# Substitutions in a minibinder against CutA

The target is the divalent-cation tolerance protein CutA from Thermus thermophilus.

Target sequence: MEEVVLITVPSEEVARTIAKALVEERLAACVNIVPGLTSIYRWQGEVVEDQELLLLVKTTTHAFPKLKERVKALHPYTVPEIVALPIAEGNREYLDWLRENTG

Starting binder sequence: SSVERERIAALLARLKAARDRFLKEGTRASIEAYAPLAREFVEKYPKFLSKKSQKRAVILLDALKKAANGDPEALKLAKKLTYRIFVRHPQ

A model of the two together, with the target as the first chain:
């Protein structure tokens, strides 16, 4: 099952470190690094705002457990945002490539 | 490099364990275990932190030094900044 995993990171250096590790270790076929993320959330009774980056990680259900542990090991946050969404449909040729390059 | 990524992962694992102990205990011993690891991470990998957190980290390291010397307001500040920099989403 193909998935897109959303990961929020605090800096470009974290983004690149994680993205390269996941692709090189075949835990993801591809990672897009999207800068310019504004995160607004509640923190200790206040609404706070941070500038972060979003990773769009293309992977599979089978790879996800190891992917999650690897991201946690390289992420400076203790509770990093790591959320998997199933790919309901896609270009078959692209999805074939995704599976071939994961695992 | 692959070697550098393993060094980062190893340092982060040690830092997170010492951080958790510090946040739970807040004792001089827990501060003395945590502060050198926090300093090492901030000095070796400052760009792993956001620009705001790089600024907070300078304040954190000073607060940890004062907290180790028994300053209760510095301890409160060090815990707050630790949560802000390294936890982000408190449980």
């Amino acid at each position: 099952m193909e998935e897109v995993v959303l990961i929020t990171v605090p800096s470009e250096e974290v983004a690149r470190t994680i993205a390269k590790a996941l692709v090189e270790e075949r835990l993801a076929a591809c990672v897009n690094i999207v800068p310019g993320l504004t995160s607004i959330y509640r923190w200790q009774g206040e609404v706070v705002e941070d500038q972060e980056l979003l990773l769009l990680v293309k992977t599979t259900t089978h790879a996800f457990p190891k992917l999650k542990e690897r991201v946690k090991a390289l992420h400076p946050y203790t509770v990093p945002e790591i959320v998997a969404l199933p790919i309901a449909e896609g270009n078959r040729e692209y999805l074939d490539w995704l599976r071939e390059n994961t695992g | 490099s692959s070697v550098e990524r393993e060094r980062i992962a190893a340092l982060l694992a040690r830092l997170k364990a010492a951080r958790d102990r510090f946040l739970k205990e807040g004792t001089r011993a827990s501060i003395e275990a945590y502060a050198p690891l926090a300093r090492e991470f901030v000095e070796k990998y400052p760009k792993f932190l956001s620009k705001k957190s790089q600024k907070r980290a300078v304040i954190l390291l000073d607060a940890l030094k004062k907290a180790a010397n028994g300053d209760p307001e510095a301890l409160k500040l060090a815990k707050k900044l630790t949560y802000r920099i390294f936890v982000r989403h408190p449980q």

All structures and outcomes here are computed predictions, untested by experiment.

## L12F+R84V

The binder's Leu12, in helix 1, rests against target Leu74. Its Arg84, in helix 4, hydrogen-bonds to target Tyr41, lies against Trp43 and Val48, and forms a salt bridge with Asp50. When L12F+R84V is modeled, the complex is destabilized, and the starting design remains the baseline.

Phe12 extends to target His75 and Pro76, while Val84 retains only Trp43. Losing arginine's polar contacts is a plausible cause, although neither substitution is tested alone.

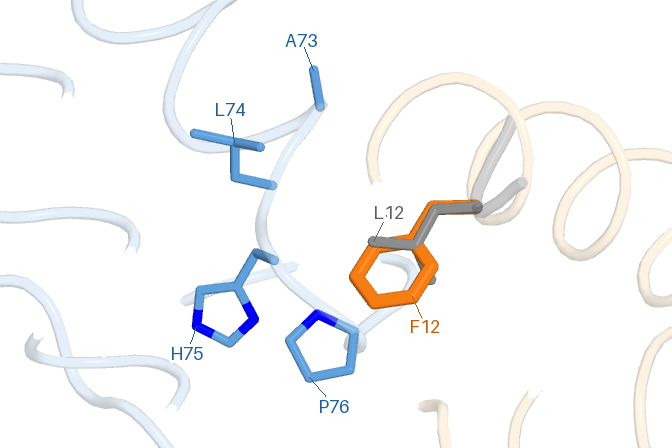
L12F beside target Leu74, His75 and Pro76, with the old side chain gray, the new one orange and target residues blue. Only one of the repeated predictions is pictured each time, with dashes for its possible hydrogen bonds; the text goes by what most predictions agree on, which may be fewer bonds.

## F48W+H89Y+Q91Y

Binder loop residue Phe48 sits against target Glu13, Val14 and Thr17, its backbone hydrogen-bonded to Ser11. In the binder's tail, His89 contacts target Val79, which Gln91 only grazes. With F48W+H89Y+Q91Y, the predicted association probably deteriorates, and the baseline stands.

Trp48 adds target Pro76 and a hydrogen bond to the Leu74 backbone, but neither tyrosine engages firmly. A weakened contact at position 89 may offset those additions.

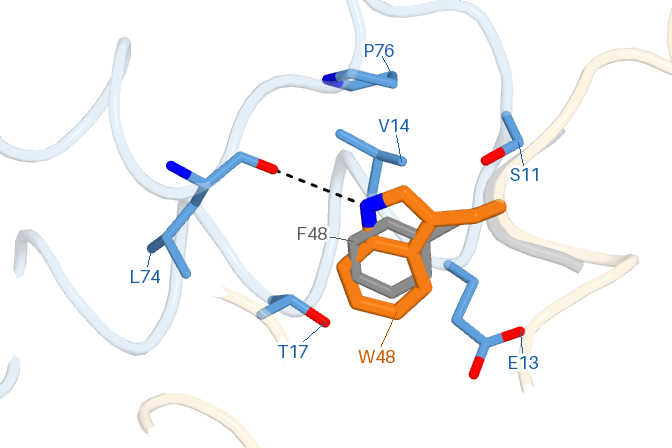
F48W among target Ser11, Glu13, Val14, Thr17, Leu74 and Pro76.

## H89E

This mutant changes only the binder's His89, which lies against target Val79. With H89E, the binder is predicted to end up binding about as well as before, and the substitution is not kept.

Glu89 merely brushes target Tyr41 and Val79, while neighboring binder residues pick up contacts with target Trp43, Thr78 and Val79. The tail appears able to compensate.

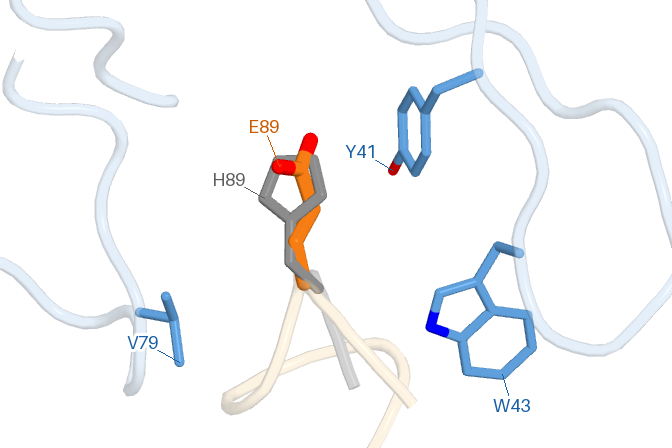
H89E near target Tyr41, Trp43 and Val79.

## D20E+N69G+Y83W

The binder's Asp20 (helix 1) and Asn69 (helix 3) have no stable target contacts, while Tyr83 (helix 4) leans on target Trp43. In the prediction, D20E+N69G+Y83W looks like an improvement, and it becomes the baseline.

Trp83 still meets target Trp43, and Glu20 and Gly69 remain unengaged. Binder Arg19 gains a hydrogen bond to the target's Pro76 backbone. That bond or the broader aromatic ring could help, but this mutant cannot apportion credit.

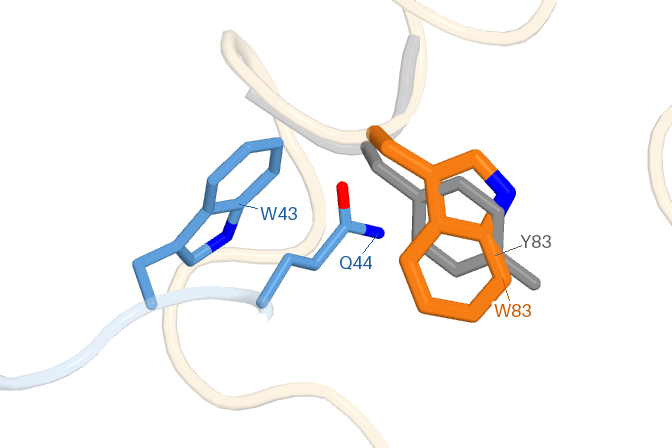
Y83W beside target Trp43 and Gln44.

## K47Y+F86R+R88L

Binder Lys47 touches target Ser11 and Glu13, and Phe86 shares a backbone-to-backbone hydrogen bond with target Thr78. Binder Arg88 lies on target Tyr41 and Tyr77 and pairs with Glu52. One would expect this variant to bind far more weakly than the baseline, and it is discarded.

Tyr47 preserves its predecessor's contacts, but the binder shifts. Arg86 takes over Arg88's partners and adds target Asp50, while Leu88's backbone now bonds to target Thr78. This suggests a tail pulled out of register, at a cost that new salt bridges do not repay.

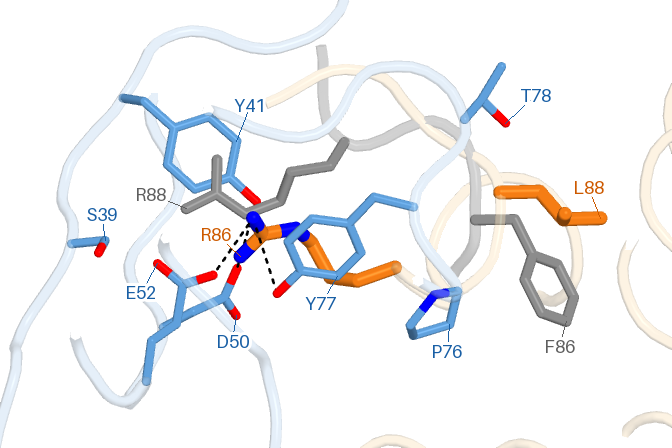
F86R and R88L with target Tyr41, Asp50, Glu52, Tyr77 and Thr78.

## E6Y+A9Y+I85N

In binder helix 1, Glu6 forms a salt bridge with target Arg70, close to the like-charged Glu25, and Ala9 skims target Arg70, Ala73 and Leu74. Binder Ile85 grazes target Tyr77. The binder resulting from E6Y+A9Y+I85N is predicted to be far looser than the baseline, which is retained.

Tyr9 presses against the residues alanine skimmed, Tyr6 loses the salt bridge, and Asn85 stays marginal. The lost charge pair, crowding at position 9 and asparagine's low helix propensity are all possible causes.

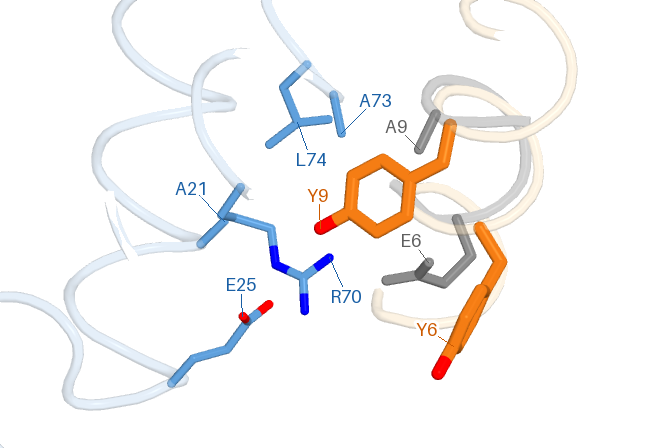
E6Y and A9Y facing target Glu25, Arg70, Ala73 and Leu74.

## W83R+R88P

Binder Trp83 contacts target Trp43, and Arg88 engages target Tyr41, Tyr77 and Glu52. When W83R+R88P is modeled, the complex is stabilized, and both substitutions enter the baseline.

Arg83 hardly reaches target Trp43 and Gln44. Pro88 keeps both tyrosines without the salt bridge, and binder His89 gains target Tyr41. Proline may stiffen the tail in this background, but the contacts do not explain the gain.

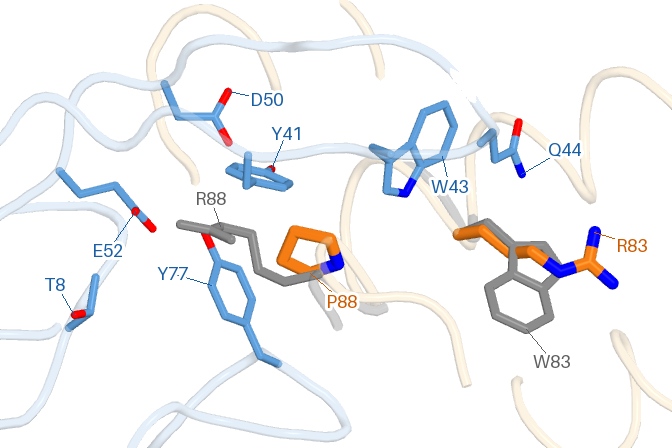
W83R and R88P with target Tyr41, Trp43, Gln44, Glu52 and Tyr77.

## F48P+R84H

Binder Phe48 engages target Ser11, Glu13, Val14 and Thr17, while Arg84 holds target Tyr41, Trp43 and Asp50. With F48P+R84H, the predicted association deteriorates sharply, leaving the baseline unchanged.

The binder can no longer be placed reliably, so its new contacts are unknown. Proline removes an aromatic ring and a backbone NH, and histidine is shorter than arginine and mostly neutral, so two anchors may fail together.

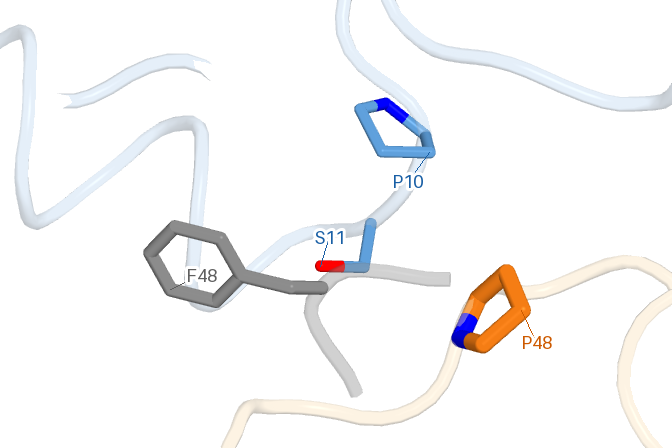
F48P near target Pro10 and Ser11, with the old binder superimposed on the new pose.

## E20D

The binder's Glu20 only brushes target Thr78, and this substitution shortens it by one methylene group. As for E20D, the binder is predicted to end up binding worse, so Glu20 stays.

Asp20 is equally peripheral, but binder Arg19 loses the hydrogen bond to target Pro76 that appeared alongside Glu20. The effect is probably indirect, perhaps through glutamate's greater helix propensity or its positioning of neighbors.

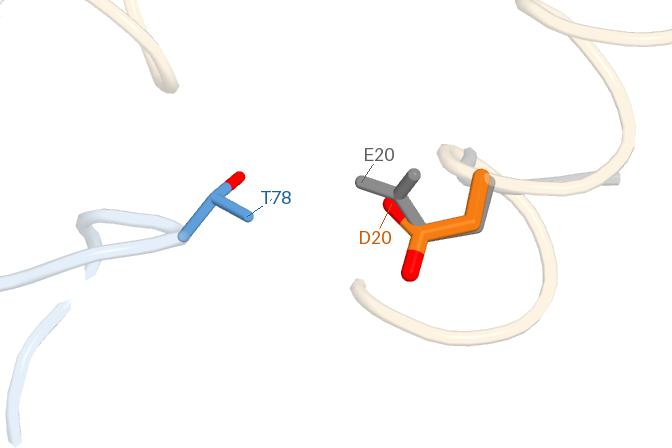
E20D near target Thr78.

## R19I+R83W

Binder Arg19 hydrogen-bonds to target Thr78 and the Pro76 backbone, while Arg83 skims target Trp43 and Gln44. The modeled R19I+R83W mutant looks like a slight improvement and becomes the baseline.

Ile19 makes no lasting target contact, and Trp83 touches only lightly. Binder Lys16, however, now lies against target Pro76 and Thr78 and hydrogen-bonds to the Tyr77 backbone. Lysine seems to take over this loop, which would make Arg19 dispensable.

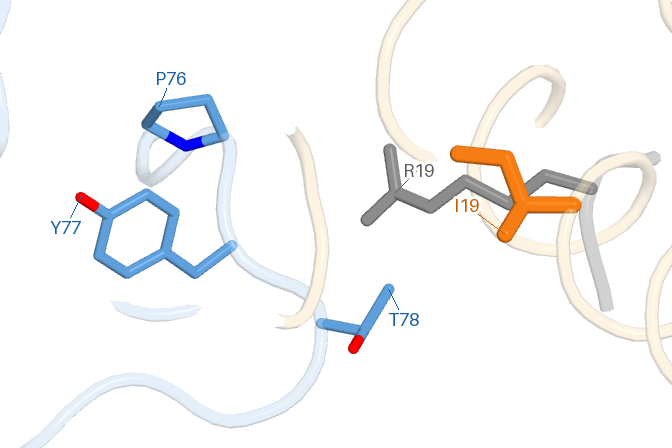
R19I beside target Pro76, Tyr77 and Thr78.

## A10R+F48Y+P88R

Binder Ala10 has no regular target partner, Phe48 covers target Glu13, Val14 and Thr17, and Pro88 rests on target Tyr77. One would expect this variant to bind about as tightly as the baseline, and it is not adopted.

Arg10 remains unengaged, Tyr48 adds target Pro76 and a bond to the Leu74 backbone, and Arg88 recovers target Tyr41 and Glu52. As in the Trp48 mutant, binder Ala9 and Lys47 lose their packing against target Ala73 and Glu13, respectively. A larger residue at 48 may thus trade one set of contacts for another.

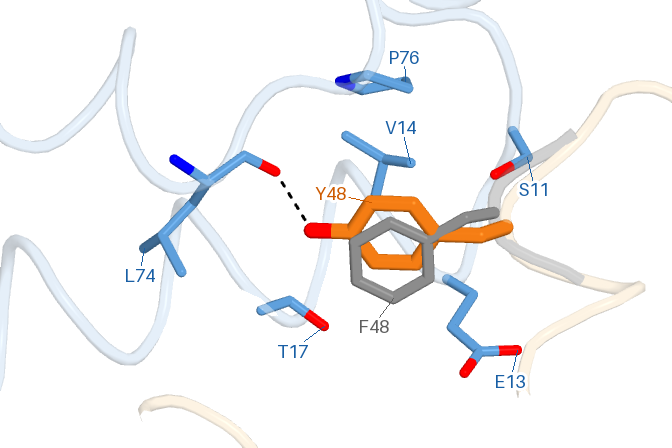
F48Y among target Ser11, Glu13, Val14, Thr17, Leu74 and Pro76.

## P88R

Here only binder Pro88, resting on target Tyr77, is replaced. With P88R evaluated alone, the result is predicted to be a tighter binder than the baseline, and it is carried forward.

Arg88 lies along target Tyr41 and Tyr77 and forms a salt bridge with Glu52, while binder Val87 and His89 gain hydrogen bonds to target Trp43 and Val79, respectively. A long cationic side chain appears to suit this aromatic, acidic site, at least alongside binder Trp83. By implication, A10R+F48Y cancels this benefit in the preceding mutant.

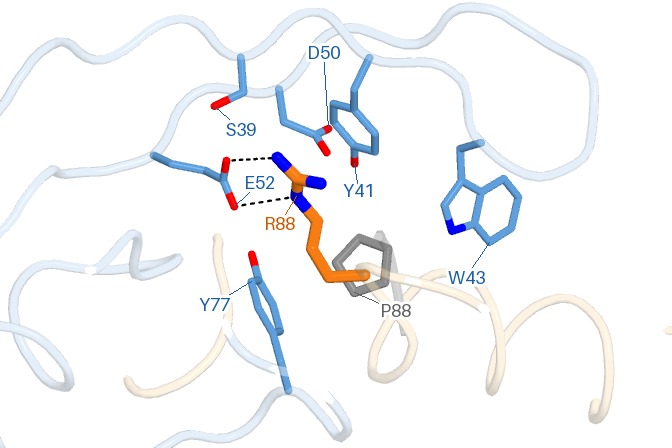
P88R with target Tyr41, Trp43, Glu52 and Tyr77.

## I8R

Ile8, in binder helix 1, makes only glancing contact with target Leu74. When I8R is modeled, the complex is strongly destabilized, and isoleucine is retained.

Arg8 hydrogen-bonds to target Thr17, but binder Ala9, Lys16 and Lys47 each lose packing. A charge beside a hydrophobic patch may be costly to desolvate, or isoleucine may support the binder's own fold.

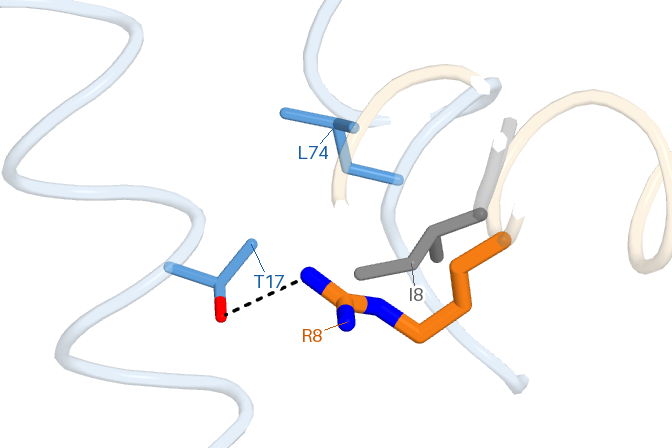
I8R near target Thr17 and Leu74.

## S50W+R88L

Binder loop residue Ser50 grazes target Pro10, and Arg88 engages target Tyr41, Tyr77 and Glu52. With S50W+R88L, the predicted association deteriorates greatly, and neither substitution is kept.

Trp50 lies against target Asp50, while Leu88 abandons arginine's partners for target Val79. Vacating that site probably contributes, though a bulky ring beside a carboxylate may also hurt.

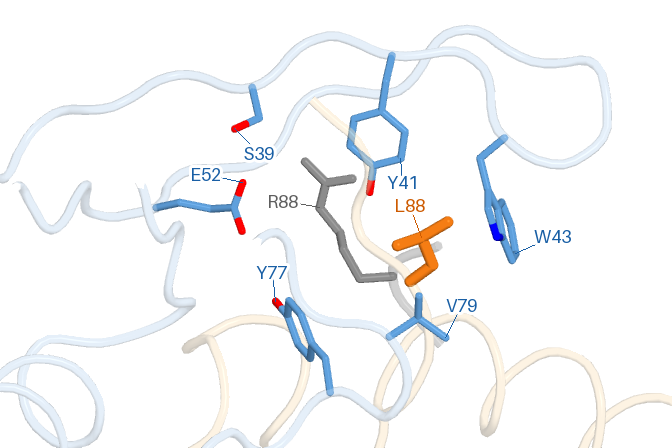
R88L with target Tyr41, Trp43, Glu52, Tyr77 and Val79.

## The design carrying R19I+D20E+N69G+Y83W

The best design overall is the baseline reached with P88R, which restores the original arginine. It differs from the start by R19I+D20E+N69G+Y83W and is predicted to be far better, with a confidently modeled interface.

Final binder sequence: SSVERERIAALLARLKAAIERFLKEGTRASIEAYAPLAREFVEKYPKFLSKKSQKRAVILLDALKKAAGGDPEALKLAKKLTWRIFVRHPQ

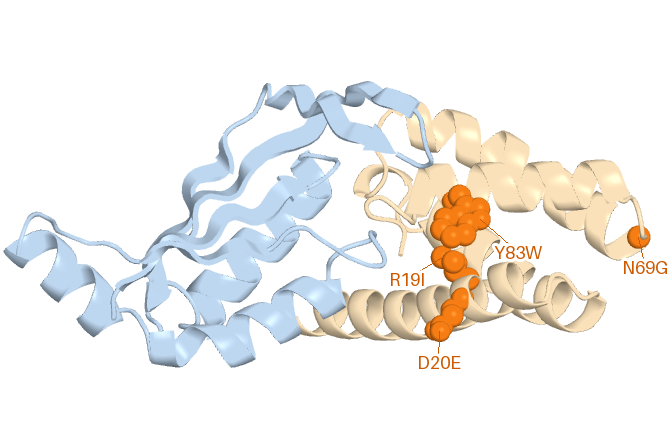
The final complex, with the target pale blue, the binder pale orange and side chains that differ from the start as orange spheres.

## What CutA asks of a binder

The predictions favor arginines at binder positions 84 and 88, where they lie on the target's aromatic Tyr41, Trp43 and Tyr77 and pair with Asp50 and Glu52. Only Arg88 is supported by an isolated substitution. Nearby, the best design sets Trp83 against target Trp43 and bonds the Phe86 backbone to target Thr78. At position 48, no mutant replacing phenylalanine improves on its baseline.

In binder helix 1, the favored arrangement pairs Arg5 and Glu6 with target Glu24 and Arg70, places nonpolar Ala9 and Leu12 against target Ala73 and Leu74, and lets Lys16 bond to the target backbone at Lys72, His75 and Tyr77. Ile8 is preferred to arginine and Glu20 to aspartate, although both scarcely touch the target.

The predictions also disfavor combinations that shorten Arg84, put leucine at 88, or bring tyrosines to 6 and 9. Several such mutants gain new contacts yet fare worse, so an added contact is best judged against the interactions it displaces.